# A nanobody against a Salmonella pilus biosynthesis protein

Our target is a toxin co-regulated pilus biosynthesis Q family protein from Salmonella enterica.

Target sequence: MSTPTPQLTGTPVKALSSGPEWKAAAGITLQESLTAWAEKADCPNGGHWIVIWQTPVDYLVEAPLTFRGSFESALDQVFDLYRPAEKRLYAEASRAQCLVSVTGRPVDR

Starting nanobody, numbered sequentially along the chain: QVQLVESGGGLVQPGRSLRLSCAASGYVSIIGKRAWYRQAPGKQRELVASINSDGIPYYADSVKGRFTISRDNGKNTVYLQMNSLKPEDTAVYYCNVGIADYWGQGTQVTVSS

A model of the two together, with the target as the first chain:
Amino acid sequence: MSTPTPQLTGTPVKALSSGPEWKAAAGITLQESLTAWAEKADCPNGGHWIVIWQTPVDYLVEAPLTFRGSFESALDQVFDLYRPAEKRLYAEASRAQCLVSVTGRPVDR
Amino acid sequence: QVQLVESGGGLVQPGRSLRLSCAASGYVSIIGKRAWYRQAPGKQRELVASINSDGIPYYADSVKGRFTISRDNGKNTVYLQMNSLKPEDTAVYYCNVGIADYWGQGTQVTVSS
Repeated sequence: MSTPTPQLTGTPVKALSSGPEWKAAAGITLQESLTAWAEKADCPNGGHWIVIWQTPVDYLVEAPLTFRGSFESALDQVFDLYRPAEKRLYAEASRAQCLVSVTGRPVDR
Repeated sequence: QVQLVESGGGLVQPGRSLRLSCAASGYVSIIGKRAWYRQAPGKQRELVASINSDGIPYYADSVKGRFTISRDNGKNTVYLQMNSLKPEDTAVYYCNVGIADYWGQGTQVTVSS
């Protein structure tokens, strides 16, 4: 893997900071954080997203987290961050139902 | 339920191009990063390219400048345009949806004189 190209210095380019911010406060669980995000996230099919937590696994956010982008991109980022956790979390989503289902197992192949 | 189906693989000469497609079957809400991985015989599966929900791509160094990932959200399909193919690109290519851990069955790409 080559080294990533650093951002320009001197006169900063703002194009990397696009879309809303999604913050998870230290001391709040991941489930609580994602539920709060969903309440503020417009769903393409109308209304707001709803998170359904279908696993006993949850994590306390140990330090403040900030992600940028659409709600869907923020979900990508947080699930990527927690991918190395001992009990991995997975998600499936339905834009038609505006529903994100969080599980402790991948869908069987 | 959800099935990812890759297509577009084949046997080609070095320097030629192929375009892989990964379509999701059924009623599928494809949320999350889509990715292409590849696995050559005797090697570990490696990430080739990914594209997040906002359309921002990532590429492994070995394919930068030659491969382009794109997605068509209306068709729940992701593409990998592979130009200037090399024998080292020979592998089974798999598509993946990261947050759900869905995998396709793979499509063979063989680059040989």

Every structure and outcome here reflects how a computation sees the interface, and none is a laboratory measurement.

## CDR1, CDR2 and the target's helix

We begin with D54H in the nanobody's CDR2, and predicted affinity falls sharply. D54 hydrogen-bonds to the target's S70, backbone included, and to S73 on the helix. With histidine, no reliable pose emerges. A bulky ring is probably a poor substitute for a compact carboxylate among these hydrogen-bond donors.

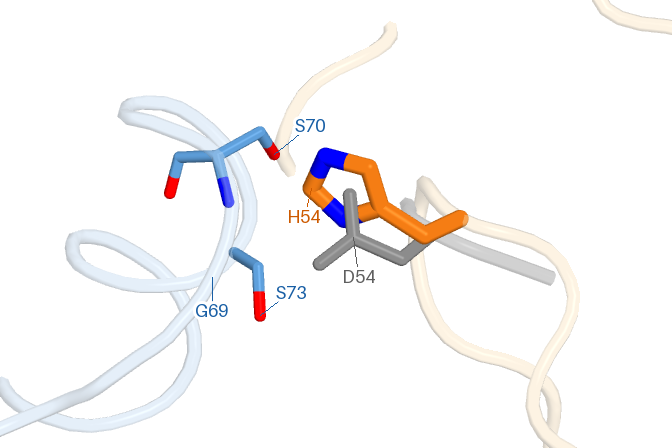
D54H laid onto the earlier pose near target G69, S70 and S73, with the old side chain gray, the new one orange and target residues blue. Only one of the repeated predictions is pictured each time, with dashes for its possible hydrogen bonds; some don't hold up in repeat predictions, and the text doesn't count them.

G32S, in CDR1, is strongly disfavored by the calculation. The glycine only grazes the target's D76, yet serine leaves the binding geometry uncertain. The contacts don't explain this, though the loop may need a backbone shape that glycine adopts easily.

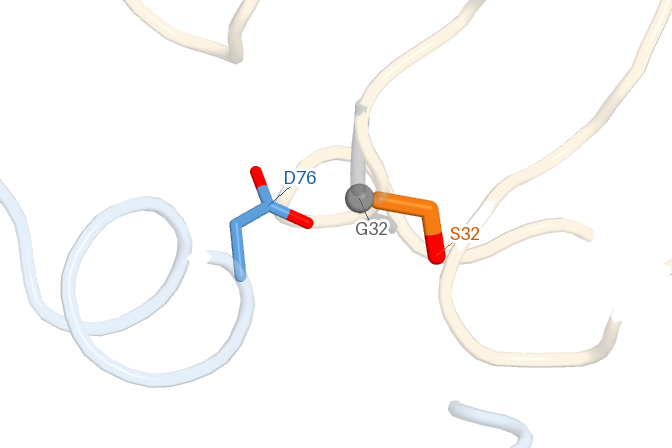
G32S laid onto the earlier pose, beside target D76.

Next comes G32N/Y58L, which is expected to hurt badly. Y58 in CDR2 has no lasting contact with the target, and the variant has no dependable pose. We can't separate the swaps, but the result fits the idea that position 32 resists a side chain.

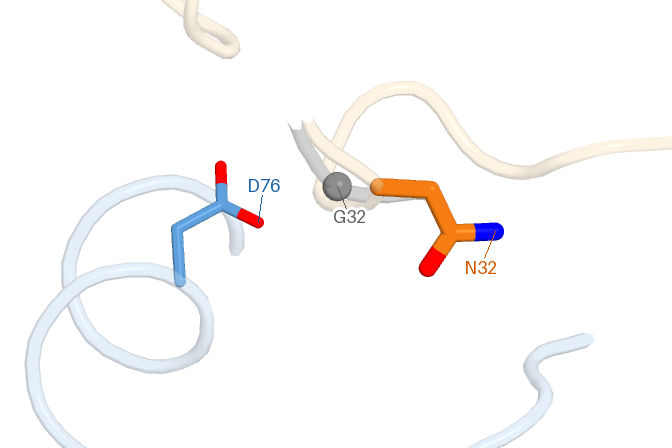
G32N laid onto the earlier pose, beside target D76.

D54N/A100M is computed to be very unfavorable, again without a trustworthy pose. Asparagine keeps the shape of D54 but removes its charge near the target's serines. Methionine adds bulk in CDR3, where A100 makes a backbone hydrogen bond with the target's A91. Either swap could be responsible.

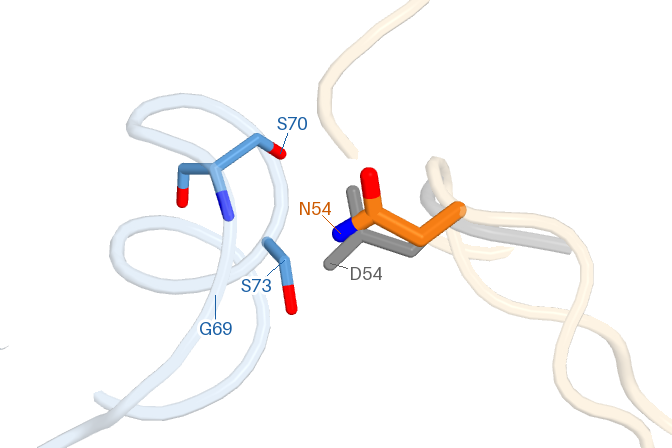
D54N laid onto the earlier pose, with target G69, S70 and S73.

## CDR3 and the target's strand

With A100S alone, predicted affinity is essentially unchanged. The bond between backbones at target A91 survives, and the serine side chain adds its own to the A91 backbone. Perhaps that only repays the cost of taking a hydroxyl out of water. The starting design remains the running best.

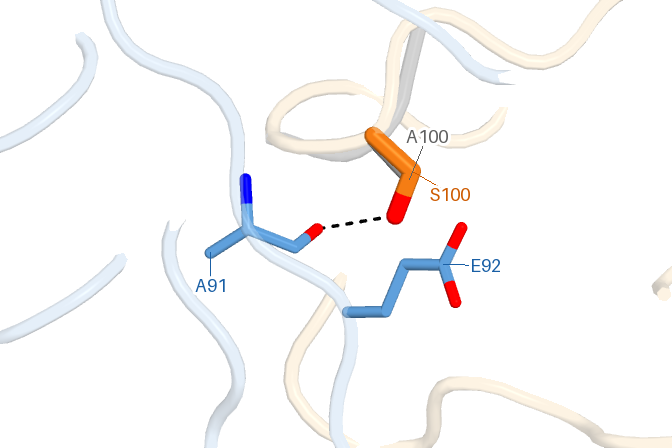
A100S beside target A91 and E92.

The calculation heavily disfavors Y58H/Y102E. In CDR3, Y102 hydrogen-bonds to the target's E92 and rests against V107, whereas the variant yields no convincing pose. Glutamate would bring negative charge toward the target's E92 and D108, so repulsion is plausible, although the swap at 58 may contribute.

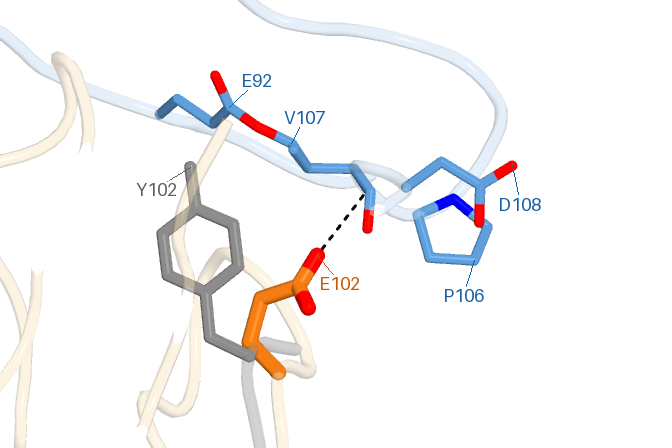
Y102E near target E92, P106, V107 and D108.

For I99A/A100S, predicted affinity falls. Both positions keep their backbone bonds to target A91, but alanine gives up the isoleucine's packing against F79 and A91. New contacts, from S100 to target E92 and from D101 to target R88, evidently don't compensate. Since A100S alone is neutral, the lost hydrophobic bulk is the likely cause.

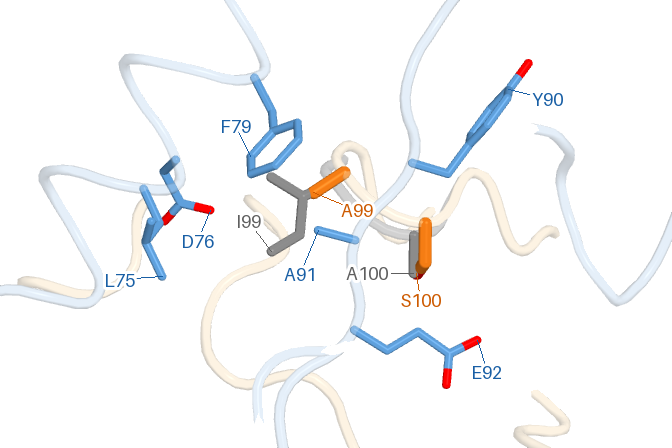
I99A/A100S among target L75, F79, A91 and E92.

## Around R95, R83 and the helix–strand junction

S29D/D101W is favored by the calculation. In CDR1, S29 only brushes the target's A93, S94 and R95, while aspartate lies against R95 and forms a salt bridge. In CDR3, D101 contacts target Y90 and P106, while tryptophan settles against Y90 and R83, partners well suited to a broad aromatic ring. The nanobody also gains backbone hydrogen bonds, from S53 to target D76 and from G98 to target R83. We can't divide the credit, and both swaps enter the running best.

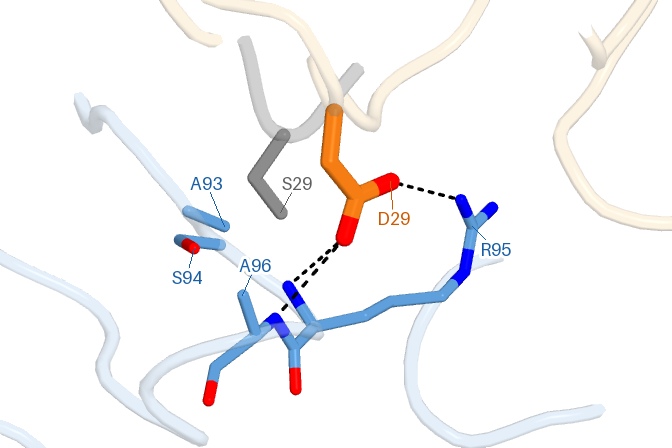
S29D beside target A93, S94, R95 and A96.

Now we try I31V in CDR1, and predicted affinity rises. Isoleucine touches the target's W49, E72, A93 and R95, and valine keeps all but W49. Losing a contact doesn't explain a gain, but the shorter side chain may sit more comfortably here. V31 joins the running best.

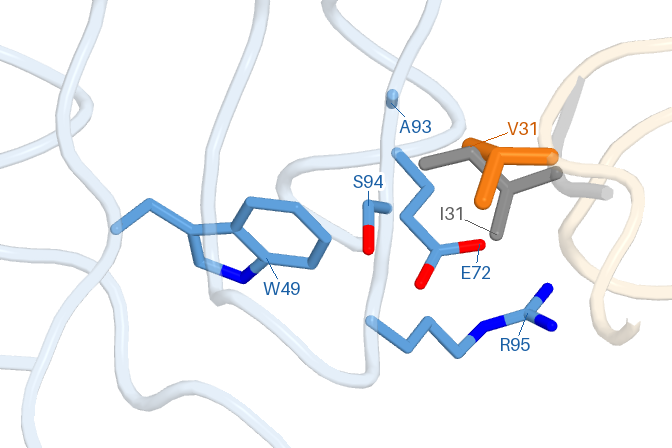
I31V among target W49, E72, A93 and R95.

I99W/A100I is expected to hurt a great deal. Beyond the isoleucine's partners F79 and A91, tryptophan reaches the target's E72, L75, D76 and A93, and hydrogen-bonds to D76. But the pose shifts. I100 lies against target E92 and V107 without the backbone bond to A91, and Y102 loses its hold on E92 and V107. Together the larger side chains seem to push CDR3 out of place, so touching more of the target need not mean fitting it better.

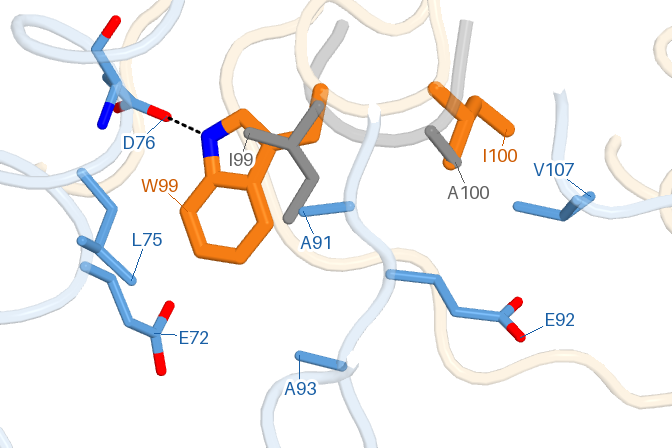
I99W/A100I with target E72, L75, D76, A91, E92, A93 and V107.

## The acidic patch and the CDR3 residues beside it

A100S/Y102R is computed to be favorable. S100 preserves the backbone bond to target A91 and adds contact with E92. Arginine stays against target V107, as tyrosine does, but trades a hydrogen bond to E92 for salt bridges to E92 and D108. Given the earlier neutral result for A100S, charge pairing is the likelier explanation, though arginine isn't tested alone. We carry both swaps into the running best.

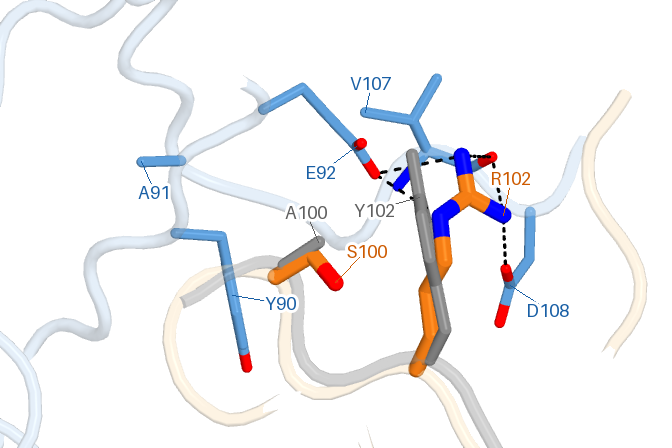
A100S/Y102R with target A91, E92, V107 and D108.

With I99A on its own, predicted affinity falls steeply. In the running best, I99 nestles against the target's L75, F79 and A91, and with alanine the calculation finds no reliable pose. That suggests the side chain is a hydrophobic anchor between helix and strand.

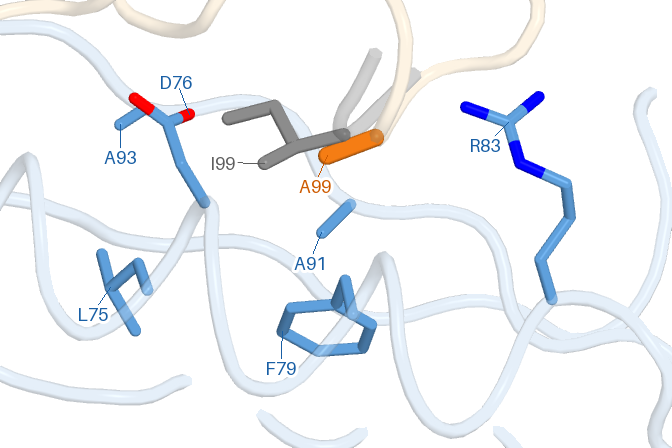
I99A among target L75, D76, F79 and A91.

D54S/S100T is strongly disfavored, and its placement on the target is uncertain. Serine at 54 is shorter and uncharged, so it may not sustain the bonds to target S70 and S73. Threonine adds a branch where S100 meets target A91 and E92. The effects can't be separated, but every variant lacking D54 so far has fared badly.

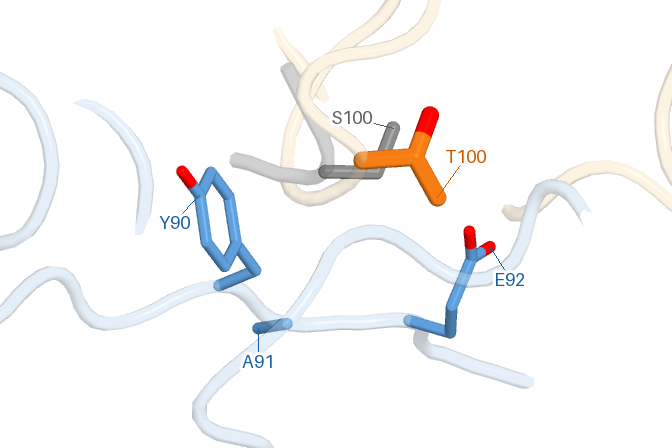
S100T laid onto the earlier pose, beside target Y90, A91 and E92.

R102H is expected to hurt. The salt bridges to target E92 and D108 disappear, histidine only skims V107, and S100 loses its contact with E92. Histidine is shorter and mostly neutral, so this single swap supports the view that the patch prefers a long, positive side chain.

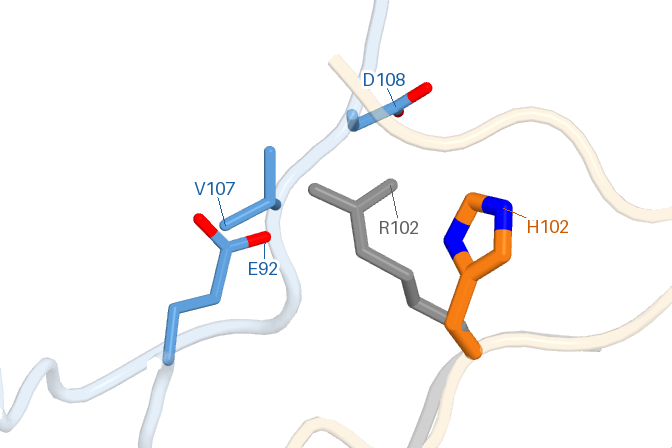
R102H near target E92, V107 and D108.

## The helix face

V31I/I99A brings a large fall in predicted affinity. I31 touches the same target residues as valine: E72, A93 and R95. A99 keeps the backbone bond to target A91 and still touches F79 and A91, but it loses L75, and the pose shifts. Each swap goes against an earlier single-swap result, so both may contribute.

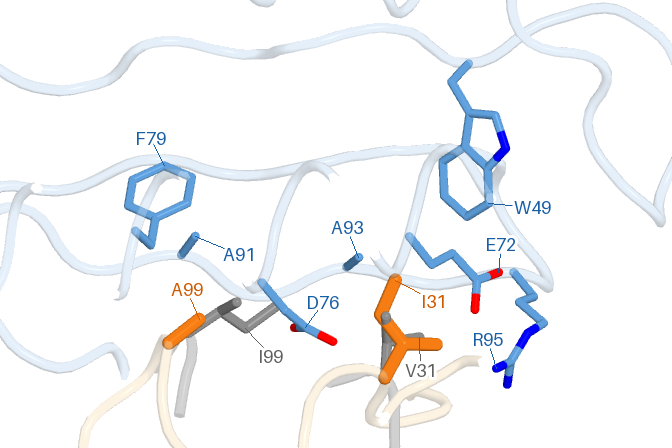
V31I/I99A with target W49, E72, D76, F79, A91, A93 and R95.

S53N, in CDR2, is computed to be highly unfavorable. S53 sits against the target's E72 and S73 and hydrogen-bonds to D76 through both side chain and backbone. Asparagine keeps the side-chain bond and adds one to the E72 backbone, but loses the S73 contact and its own backbone bond to D76. Elsewhere, V31 gains contact with target S94, and I99 with D76. However, D54 loses its bonds to the S70 backbone and S73, and R102 its salt bridge to D108. The larger side chain apparently unsettles pairings well beyond its own.

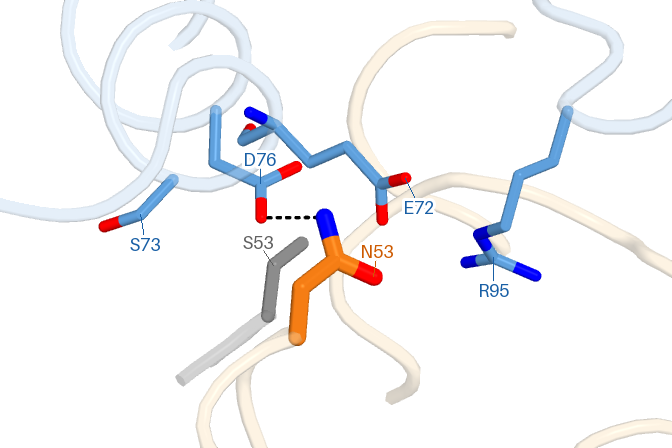
S53N with target E72, S73, D76 and R95.

## What this target wants

The best design overall carries S29D/I31V/A100S/D101W/Y102R. The calculation strongly favors it over the start and is confident about its interface.

Final sequence: QVQLVESGGGLVQPGRSLRLSCAASGYVDIVGKRAWYRQAPGKQRELVASINSDGIPYYADSVKGRFTISRDNGKNTVYLQMNSLKPEDTAVYYCNVGISWRWGQGTQVTVSS

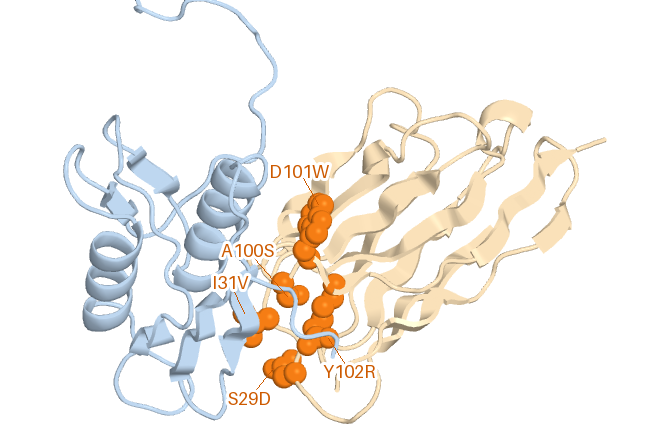
The final complex, with the target pale blue, the nanobody pale orange and the side chains that differ from the start as orange spheres.

Along the target's helix, the predictions favor small, precisely placed side chains: the nanobody's D54 for target S70 and S73, and its S53 for D76, with glycine kept at 32. The nanobody's K33, never varied, bonds to target D76 and forms a salt bridge with D80.

Between helix and strand, they favor a medium hydrophobic side chain, I99, against target L75, F79 and A91. Position 100 does best with alanine or serine, keeping the backbone pairing with A91, and valine is preferred to isoleucine at 31.

Around that core, they favor R102 for the target's acidic E92 and D108. They also favor the combination of D29, facing target R95, and W101, against target R83 and Y90. The nanobody's framework K75 sits near the similarly charged R95, a possible liability that remains untested.

The predictions argue against replacing D54 or G32, enlarging S53, shrinking I99 or shortening R102 to histidine. On the weaker evidence of paired swaps, they also discourage extra bulk at 99 and 100 and negative charge at 102.